Mutating a minibinder against MPT63

The target is the immunogenic protein MPT63 from Mycobacterium.

Target sequence: MKFTTTAMKTGIGAAAIAAATVFGAATASAATPTIQGFGTSEQLVDGALVTSYTVSNLHPSSTAIPGFMPDGQLYQADITARAVSGTITPVVNNFNARAANGQTYRVVTTVPVPNGLNPAPITQGNERSGTLYFDVTGVPPNGVVYNDGVQDVLIWTSNV

Starting minibinder: QPPPLTREEWERLYREYLEADLISRQIRRAFERQLESGPEAWESYSAAQMAEAIRELIEERRRRRR

The two are predicted to dock like this:
Amino acid sequence: MKFTTTAMKTGIGAAAIAAATVFGAATASAATPTIQGFGTSEQLVDGALVTSYTVSNLHPSSTAIPGFMPDGQLYQADITARAVSGTITPVVNNFNARAANGQTYRVVTTVPVPNGLNPAPITQGNERSGTLYFDVTGVPPNGVVYNDGVQDVLIWTSNV
Amino acid sequence: QPPPLTREEWERLYREYLEADLISRQIRRAFERQLESGPEAWESYSAAQMAEAIRELIEERRRRRR
Repeated sequence: MKFTTTAMKTGIGAAAIAAATVFGAATASAATPTIQGFGTSEQLVDGALVTSYTVSNLHPSSTAIPGFMPDGQLYQADITARAVSGTITPVVNNFNARAANGQTYRVVTTVPVPNGLNPAPITQGNERSGTLYFDVTGVPPNGVVYNDGVQDVLIWTSNV
Repeated sequence: QPPPLTREEWERLYREYLEADLISRQIRRAFERQLESGPEAWESYSAAQMAEAIRELIEERRRRRR
């Protein structure tokens, strides 16, 4: 099974951690994401670690990705990650394209993509750029979202 | 080009990350999602890149603590 709860048996006290999650089950506070236009810098604060992301130029892509056949229309966007505080590793899989109706398209991560953003550590004061790709099977997206697995945190949109 | 990781290798890397006292919430959640997603996620190209990046973070932290 995809998660036969082995992650909960990694020695991190998964049973105790699972019990702790009960406290948030019914009434988690919704955090409001940062929403700005494409081409702006948006900061992700993770304790002492601060990453600046800039996402721009979301558009239909005619790029051929070796080993990948899109189910819909491929889209691409440019991204720059900058280590504002501390050494950071971009979590590329957290990026999604988003349509006005709420449809979400995960970033293509199953194969190498042309000029993909390398997630290797970025030391403070340095930056790295790359390209994100999305397989758009529904309504065309007008935004890109960083979602941390729990909630939307950063949003770039043409609708500002 | 690093080979894809098995589930067991992902679990070991996560344990090493935690034992290195690395506390990024973003990376912890990414590990948890990776382990919950099944074989296609563990064996993907981007997952192998992420694993290598995390090994570099762990090694750097261990050198600083020596």

All structures here are predictions, and each effect comes from comparing computed interfaces rather than from a measurement.

The first variant was E11H/M50V. In the starting design, which served as the template, Glu11 had no steady contact with the target and Met50 only grazed the target's Pro119. From what the model said, the pair likely diminished binding greatly. No reliable complex emerged, and the sparse original contacts did not explain why.

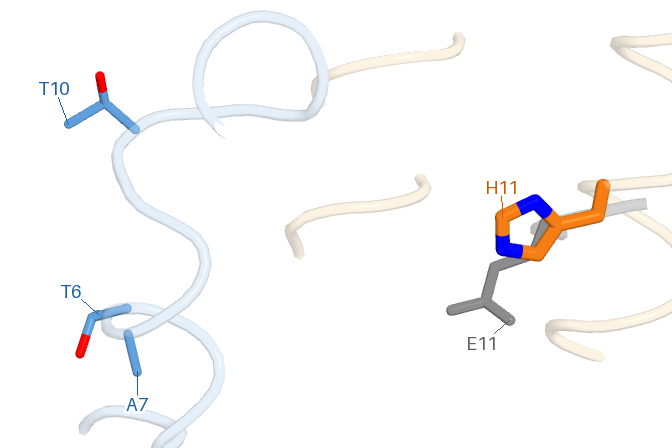
E11H near the target's Thr6, Ala7 and Thr10, with the old side chain in gray, the new one in orange and target residues in blue. In every panel, a dashed line is a polar contact in that particular model; only those that persist from model to model count as bonds in the text.

I23P changed a binder loop residue that had no consistent partner. Probably, it left the binder holding the target about as tightly. The proline packed against the target's Leu49, but that added contact earned it no place in the template.

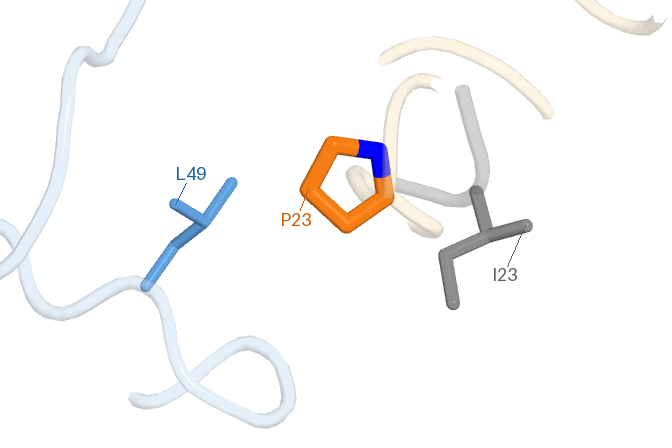
I23P beside the target's Leu49.

R15E reversed a charge in the binder's first helix, where Arg15 made no lasting target contact. Modelled in the complex, this variant was seemingly no different as a binder. The pose shifted, but the glutamate found no partner either, and the template stood.

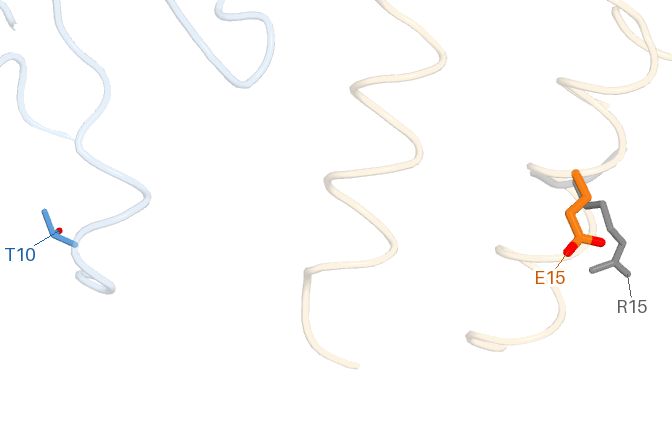
R15E near the target's Thr10.

A30F enlarged a residue in the second helix that had only brushed the target's Val91. The substitution greatly enhanced predicted affinity and became the template. Phe30 packed on Val91, while the binder's Met50 gained contacts with the target's Thr89 and Val91. The ring probably filled space that alanine could not, forming a hydrophobic cluster with the methionine.

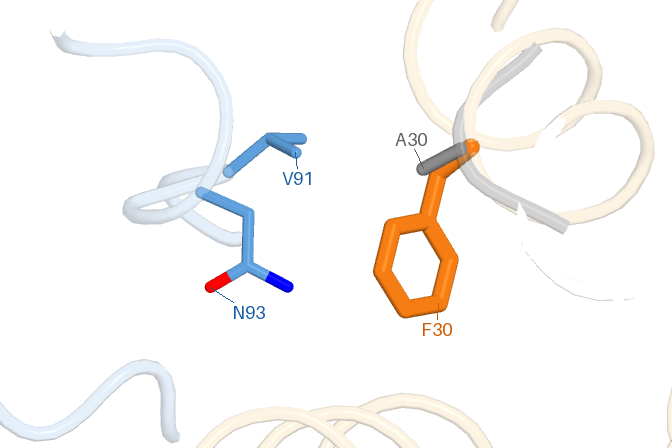
A30F with the target's Val91 and Asn93.

Next came Q1M/Y45L. Gln1 had grazed the target's Pro112, while Tyr45, in the fourth helix, packed on Val111 and Pro112 and made a backbone hydrogen bond with Thr109. The model indicated that the pair likely diminished binding, so it was dropped. Both new side chains touched Pro112, but the Val111 contact and the backbone bond disappeared, as did a hydrogen bond from the binder's Ser46 to the target's Asn93. A looser hold on this target loop may have been the cost, though neither mutation was tested alone.

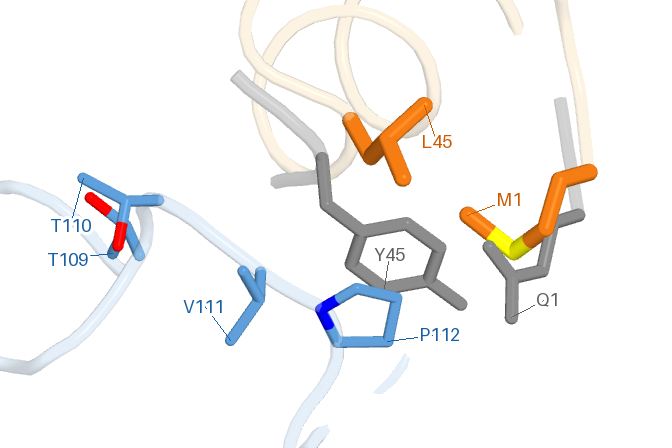
Q1M/Y45L along the target's Thr109, Thr110, Val111 and Pro112.

Q26I replaced a well-connected residue of the second helix. Gln26 packed on the target's Leu44, Asp46 and Tyr146, with hydrogen bonds to Tyr146 and, through its backbone, to Asp46. The mutation probably left the binder holding on far less tightly, and no convincing pose was found. Isoleucine's side chain cannot form hydrogen bonds, and its branched shape may have fitted poorly where the slender glutamine lay.

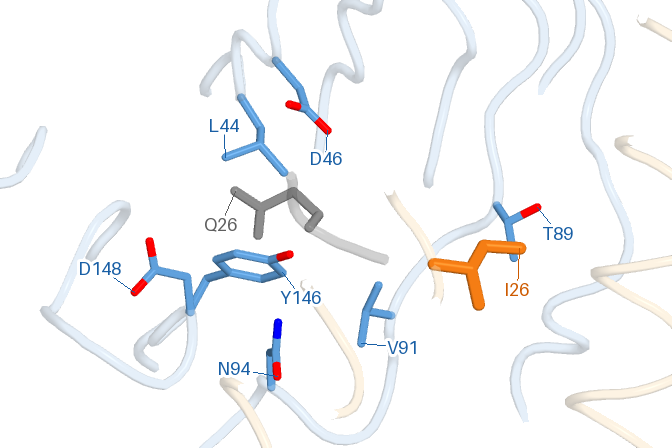
Q26I laid onto the template's pose, among target residues including Leu44, Asp46 and Tyr146.

In F30K/S44R, the binder's Phe30 had been resting on the target's Val91, and the loop residue Ser44 lightly touching Thr109 and Thr110. Modelled with the target, the variant was seemingly a much weaker binder. It had no dependable pose. A charged lysine would be a poor partner for valine, but the arginine may also have contributed.

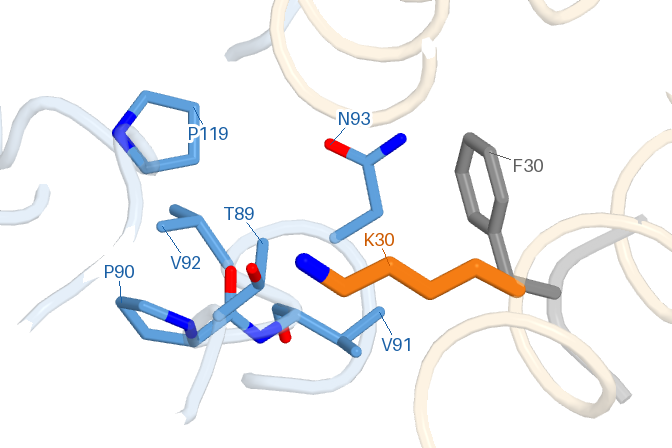
F30K laid onto the template's pose, near target residues including Thr89, Val91 and Pro119.

F30L/Y45V exchanged two aromatic residues for smaller aliphatic ones, at the positions facing the target's Val91 and its Thr109, Val111 and Pro112. The substitutions sharply reduced predicted affinity. Again the model could not place the binder with confidence. Hydrophobic character alone was apparently not enough at one or both sites.

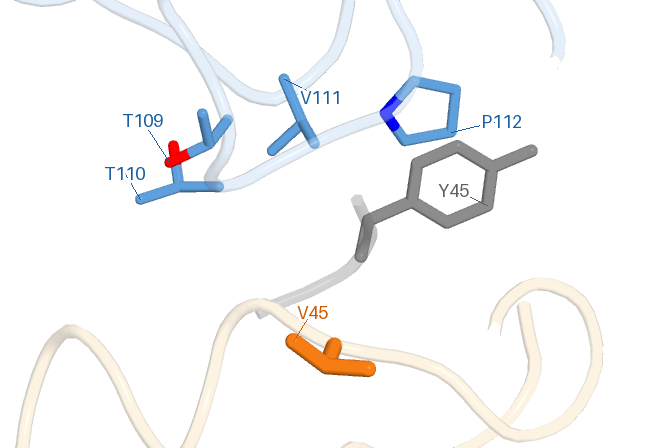
Y45V laid onto the template's pose, beside the target's Thr109, Thr110, Val111 and Pro112.

S46L/L57F altered two residues of the fourth helix. Ser46 had hydrogen-bonded to the target's Asn93 and, backbone to backbone, to Thr109, while Leu57 packed on Pro121. Going by the model, the pair likely diminished binding, and it was not kept. Leu46 touched the same two partners without either bond. Phe57 added the target's Thr87 and the binder's Tyr45 reached Thr110, but Met50 lost its contact with Thr89. The extra packing perhaps failed to repay the lost polar contacts.

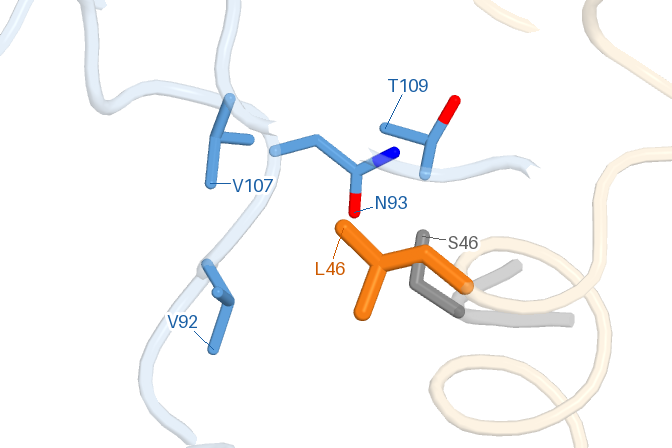
S46L with the target's Val92, Asn93, Val107 and Thr109.

M50L changed the methionine that now lay against the target's Thr89, Val91 and Pro119. In all likelihood, it left the binder attached far less tightly. The pose moved, Leu50 had no steady target contact, and the binder's Ser46 lost its bond to the target's Asn93. Methionine's long, flexible chain presumably reached a surface that the shorter, branched leucine could not.

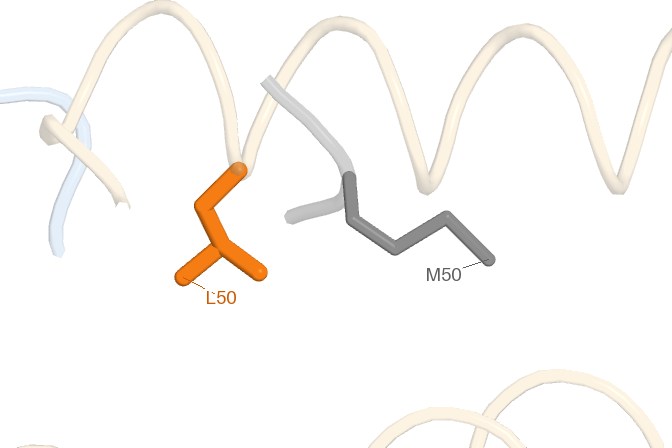
M50L, with the old binder laid onto the new pose and no target residue close enough to draw.

F30N put a small amide in place of the ring that packed on the target's Val91. In the modelled complex, this was seemingly a far weaker binder. Asn30 still touched Val91, but the binder's Met50 no longer did, and the bond from Ser46 to the target's Asn93 was gone. As a lone mutation, it suggested that the ring's nonpolar bulk mattered more than simply making contact.

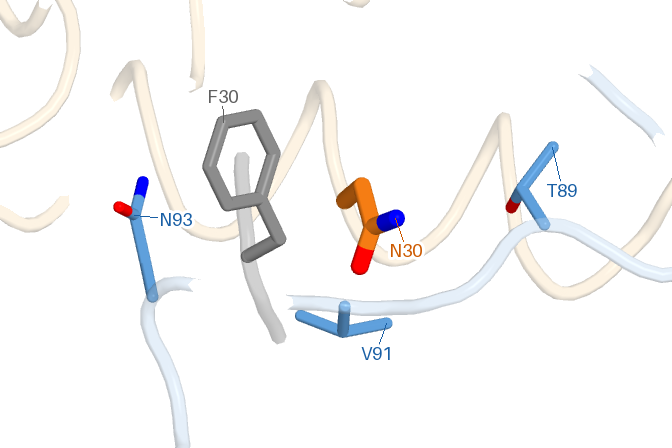
F30N with the target's Thr89, Val91 and Asn93.

I27L reshaped a second-helix residue in only glancing contact with the target's Thr89 and Val91. The substitution was roughly neutral for predicted affinity and was not adopted. Leu27 still skimmed Val91, so neither isomer appeared to contribute much in this template.

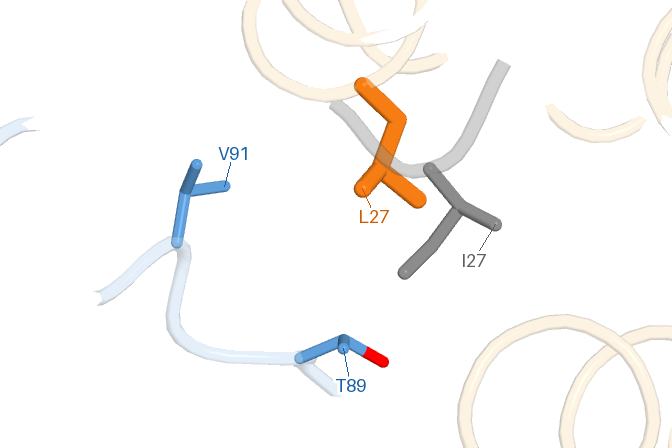
I27L near the target's Thr89 and Val91.

R29S shortened a side chain that packed on the target's Asp148 and Val150. According to the model, it likely had little effect on binding, and the arginine stayed. Ser29 hydrogen-bonded to the backbone of Asp148, which may have offset the lost packing.

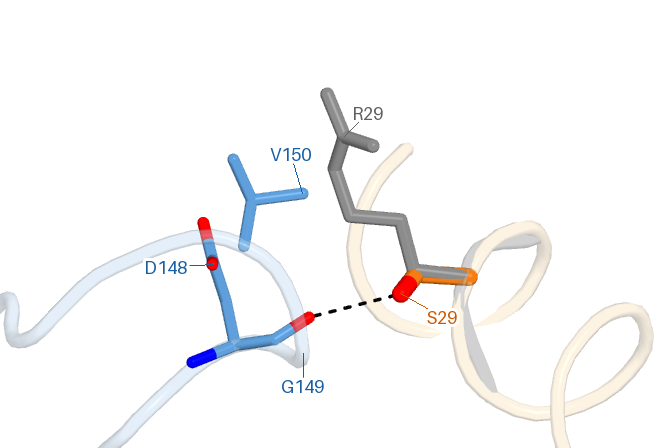
R29S beside the target's Asp148, Gly149 and Val150.

A53S/E56L lay along the fourth helix, where Ala53 contacted the target's Pro119 and Ala120, and Glu56 its Pro121. Probably, the pair left binding about as tight, so the template was unchanged. Ser53 kept Ala120 and made hydrogen bonds to Thr89 and the Pro119 backbone, while Leu56 packed on Pro121. The new bonds may only have replaced ones these groups could make with water.

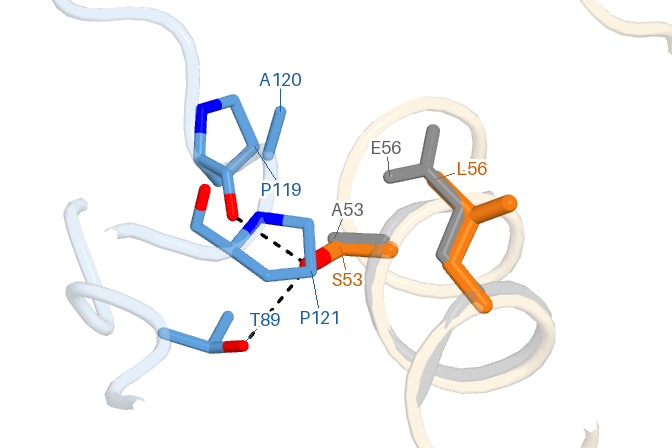
A53S/E56L with the target's Thr89, Pro119, Ala120 and Pro121.

Y45P/S46Q changed two neighbors at the start of the fourth helix. Both had backbone hydrogen bonds with the target's Thr109; Tyr45 also packed on Val111 and Pro112, and Ser46 bonded to Asn93. Modelled in complex, the variant was seemingly a stronger binder, and it became the template, with Phe30 retained. Pro45 kept both packing partners, while Gln46 packed on Thr109 and hydrogen-bonded to the backbone of Val108 and Val111. The earlier bonds went, along with the contact between the binder's Met50 and the target's Val91. Proline often suits a helix's first turn, and glutamine's reach plausibly gave a better grip on the loop, but their contributions could not be separated.

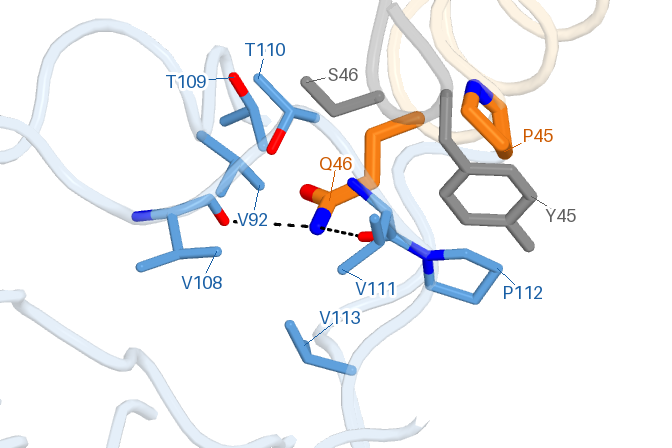
Y45P/S46Q against target residues including Val108, Thr109, Val111 and Pro112.

S24E/E40R involved the loop residue Ser24, which hydrogen-bonded to the target's Asp46, and Glu40 in the third helix, which had no regular partner. The substitutions reduced predicted affinity and were discarded. Glu24 lost the bond and packed on the target's Leu49, while Arg40 just reached Thr110. Trading a hydrogen bond donor for a negative charge near an aspartate was a plausible cause, though not an isolated one.

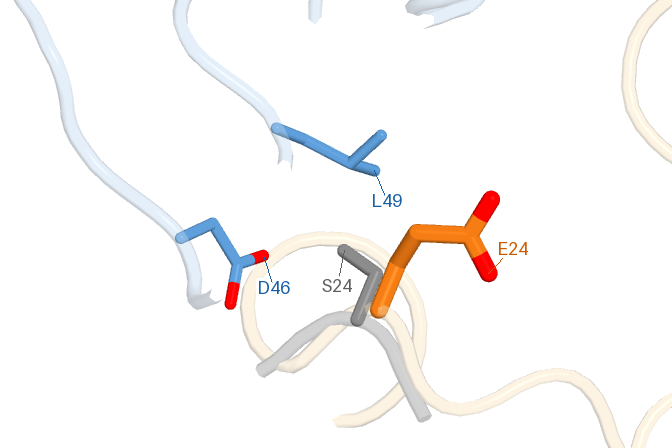
S24E with the target's Asp46 and Leu49.

Q26R changed the glutamine nestled against the target's Leu44, Asp46 and Tyr146. From the model's account, it likely diminished binding severely. Arg26 kept its contacts with Leu44 and Asp46 and gained a salt bridge to Asp148, but lost both the packing and the hydrogen bond with Tyr146. Together with Q26I, this suggested a site suited to glutamine's size and amide group, for which a salt bridge was no substitute.

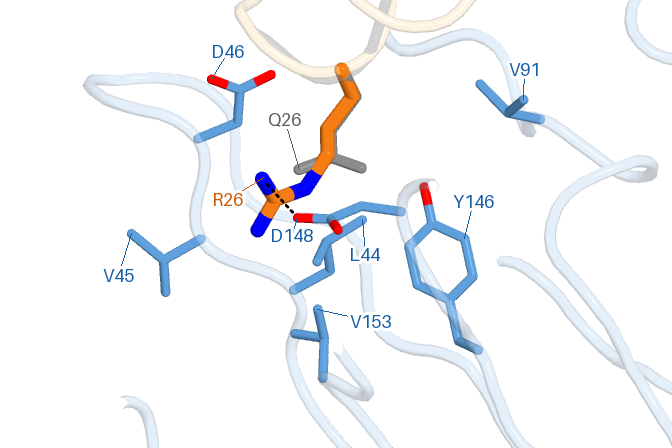
Q26R among target residues including Leu44, Asp46, Tyr146 and Asp148.

In I27L/F30W, the binder's Ile27 had by now been packing on the target's Thr89, and Phe30 on Val91. The pair probably left the binder holding on much less tightly. Trp30 still packed on Val91, but Leu27 lost Thr89 and merely skimmed Val91. The binder's Ile23 and Pro45 picked up the target's Leu49 and Thr110, while Gln46 lost its bond to the Val111 backbone. The larger ring may have been too bulky, although I27L, neutral earlier, could have mattered in this template.

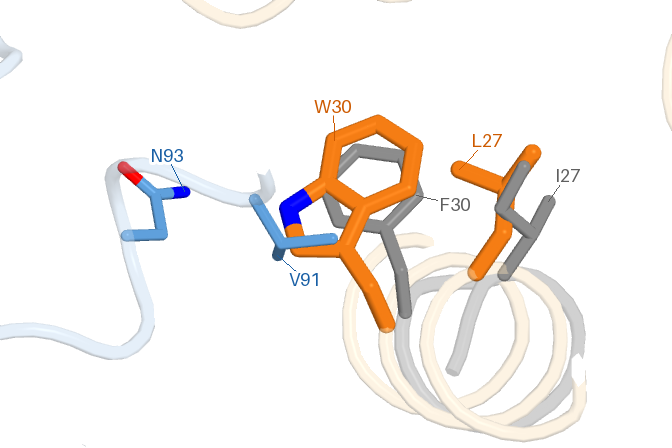
I27L/F30W near the target's Val91 and Asn93, with the old binder laid onto the new pose.

The best design overall was A30F/Y45P/S46Q, with a confidently modelled interface and predicted binding far better than the starting design's.

Final minibinder: QPPPLTREEWERLYREYLEADLISRQIRRFFERQLESGPEAWESPQAAQMAEAIRELIEERRRRRR

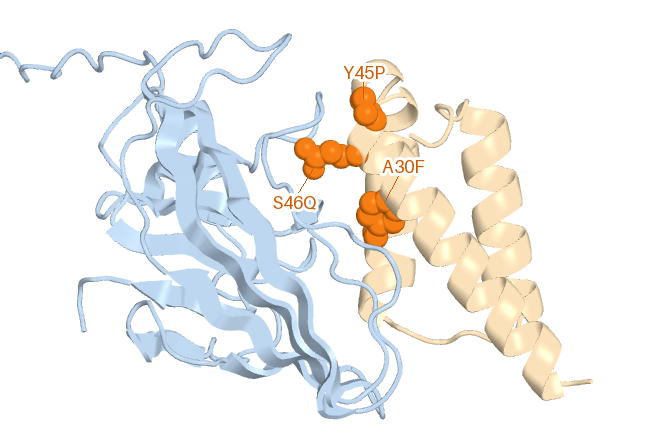
The final complex, with the target in pale blue, the binder in pale orange and the side chains that differ from the start as orange spheres.

For this target, the predictions favored a closely fitted hydrophobic core: phenylalanine at binder position 30 against the target's Val91, and methionine at 50 against Pro119. They favored glutamine at 26 bonding to the target's Tyr146, with the binder's Ser24 and Arg25 engaging Asp46. The target loop from Val108 to Pro112 was best served by proline at 45 for packing, paired with glutamine at 46 for hydrogen bonds to its backbone. Binder positions 15, 23 and 29 tolerated the mutations tried, as did 53 and 56 together.

The predictions argued against small or polar residues at 30, leucine at 50, and isoleucine or arginine at 26. Less certainly, since these came in pairs, they also disfavored leucine, lysine or tryptophan at 30, leucine or valine at 45, leucine at 46 and glutamate at 24.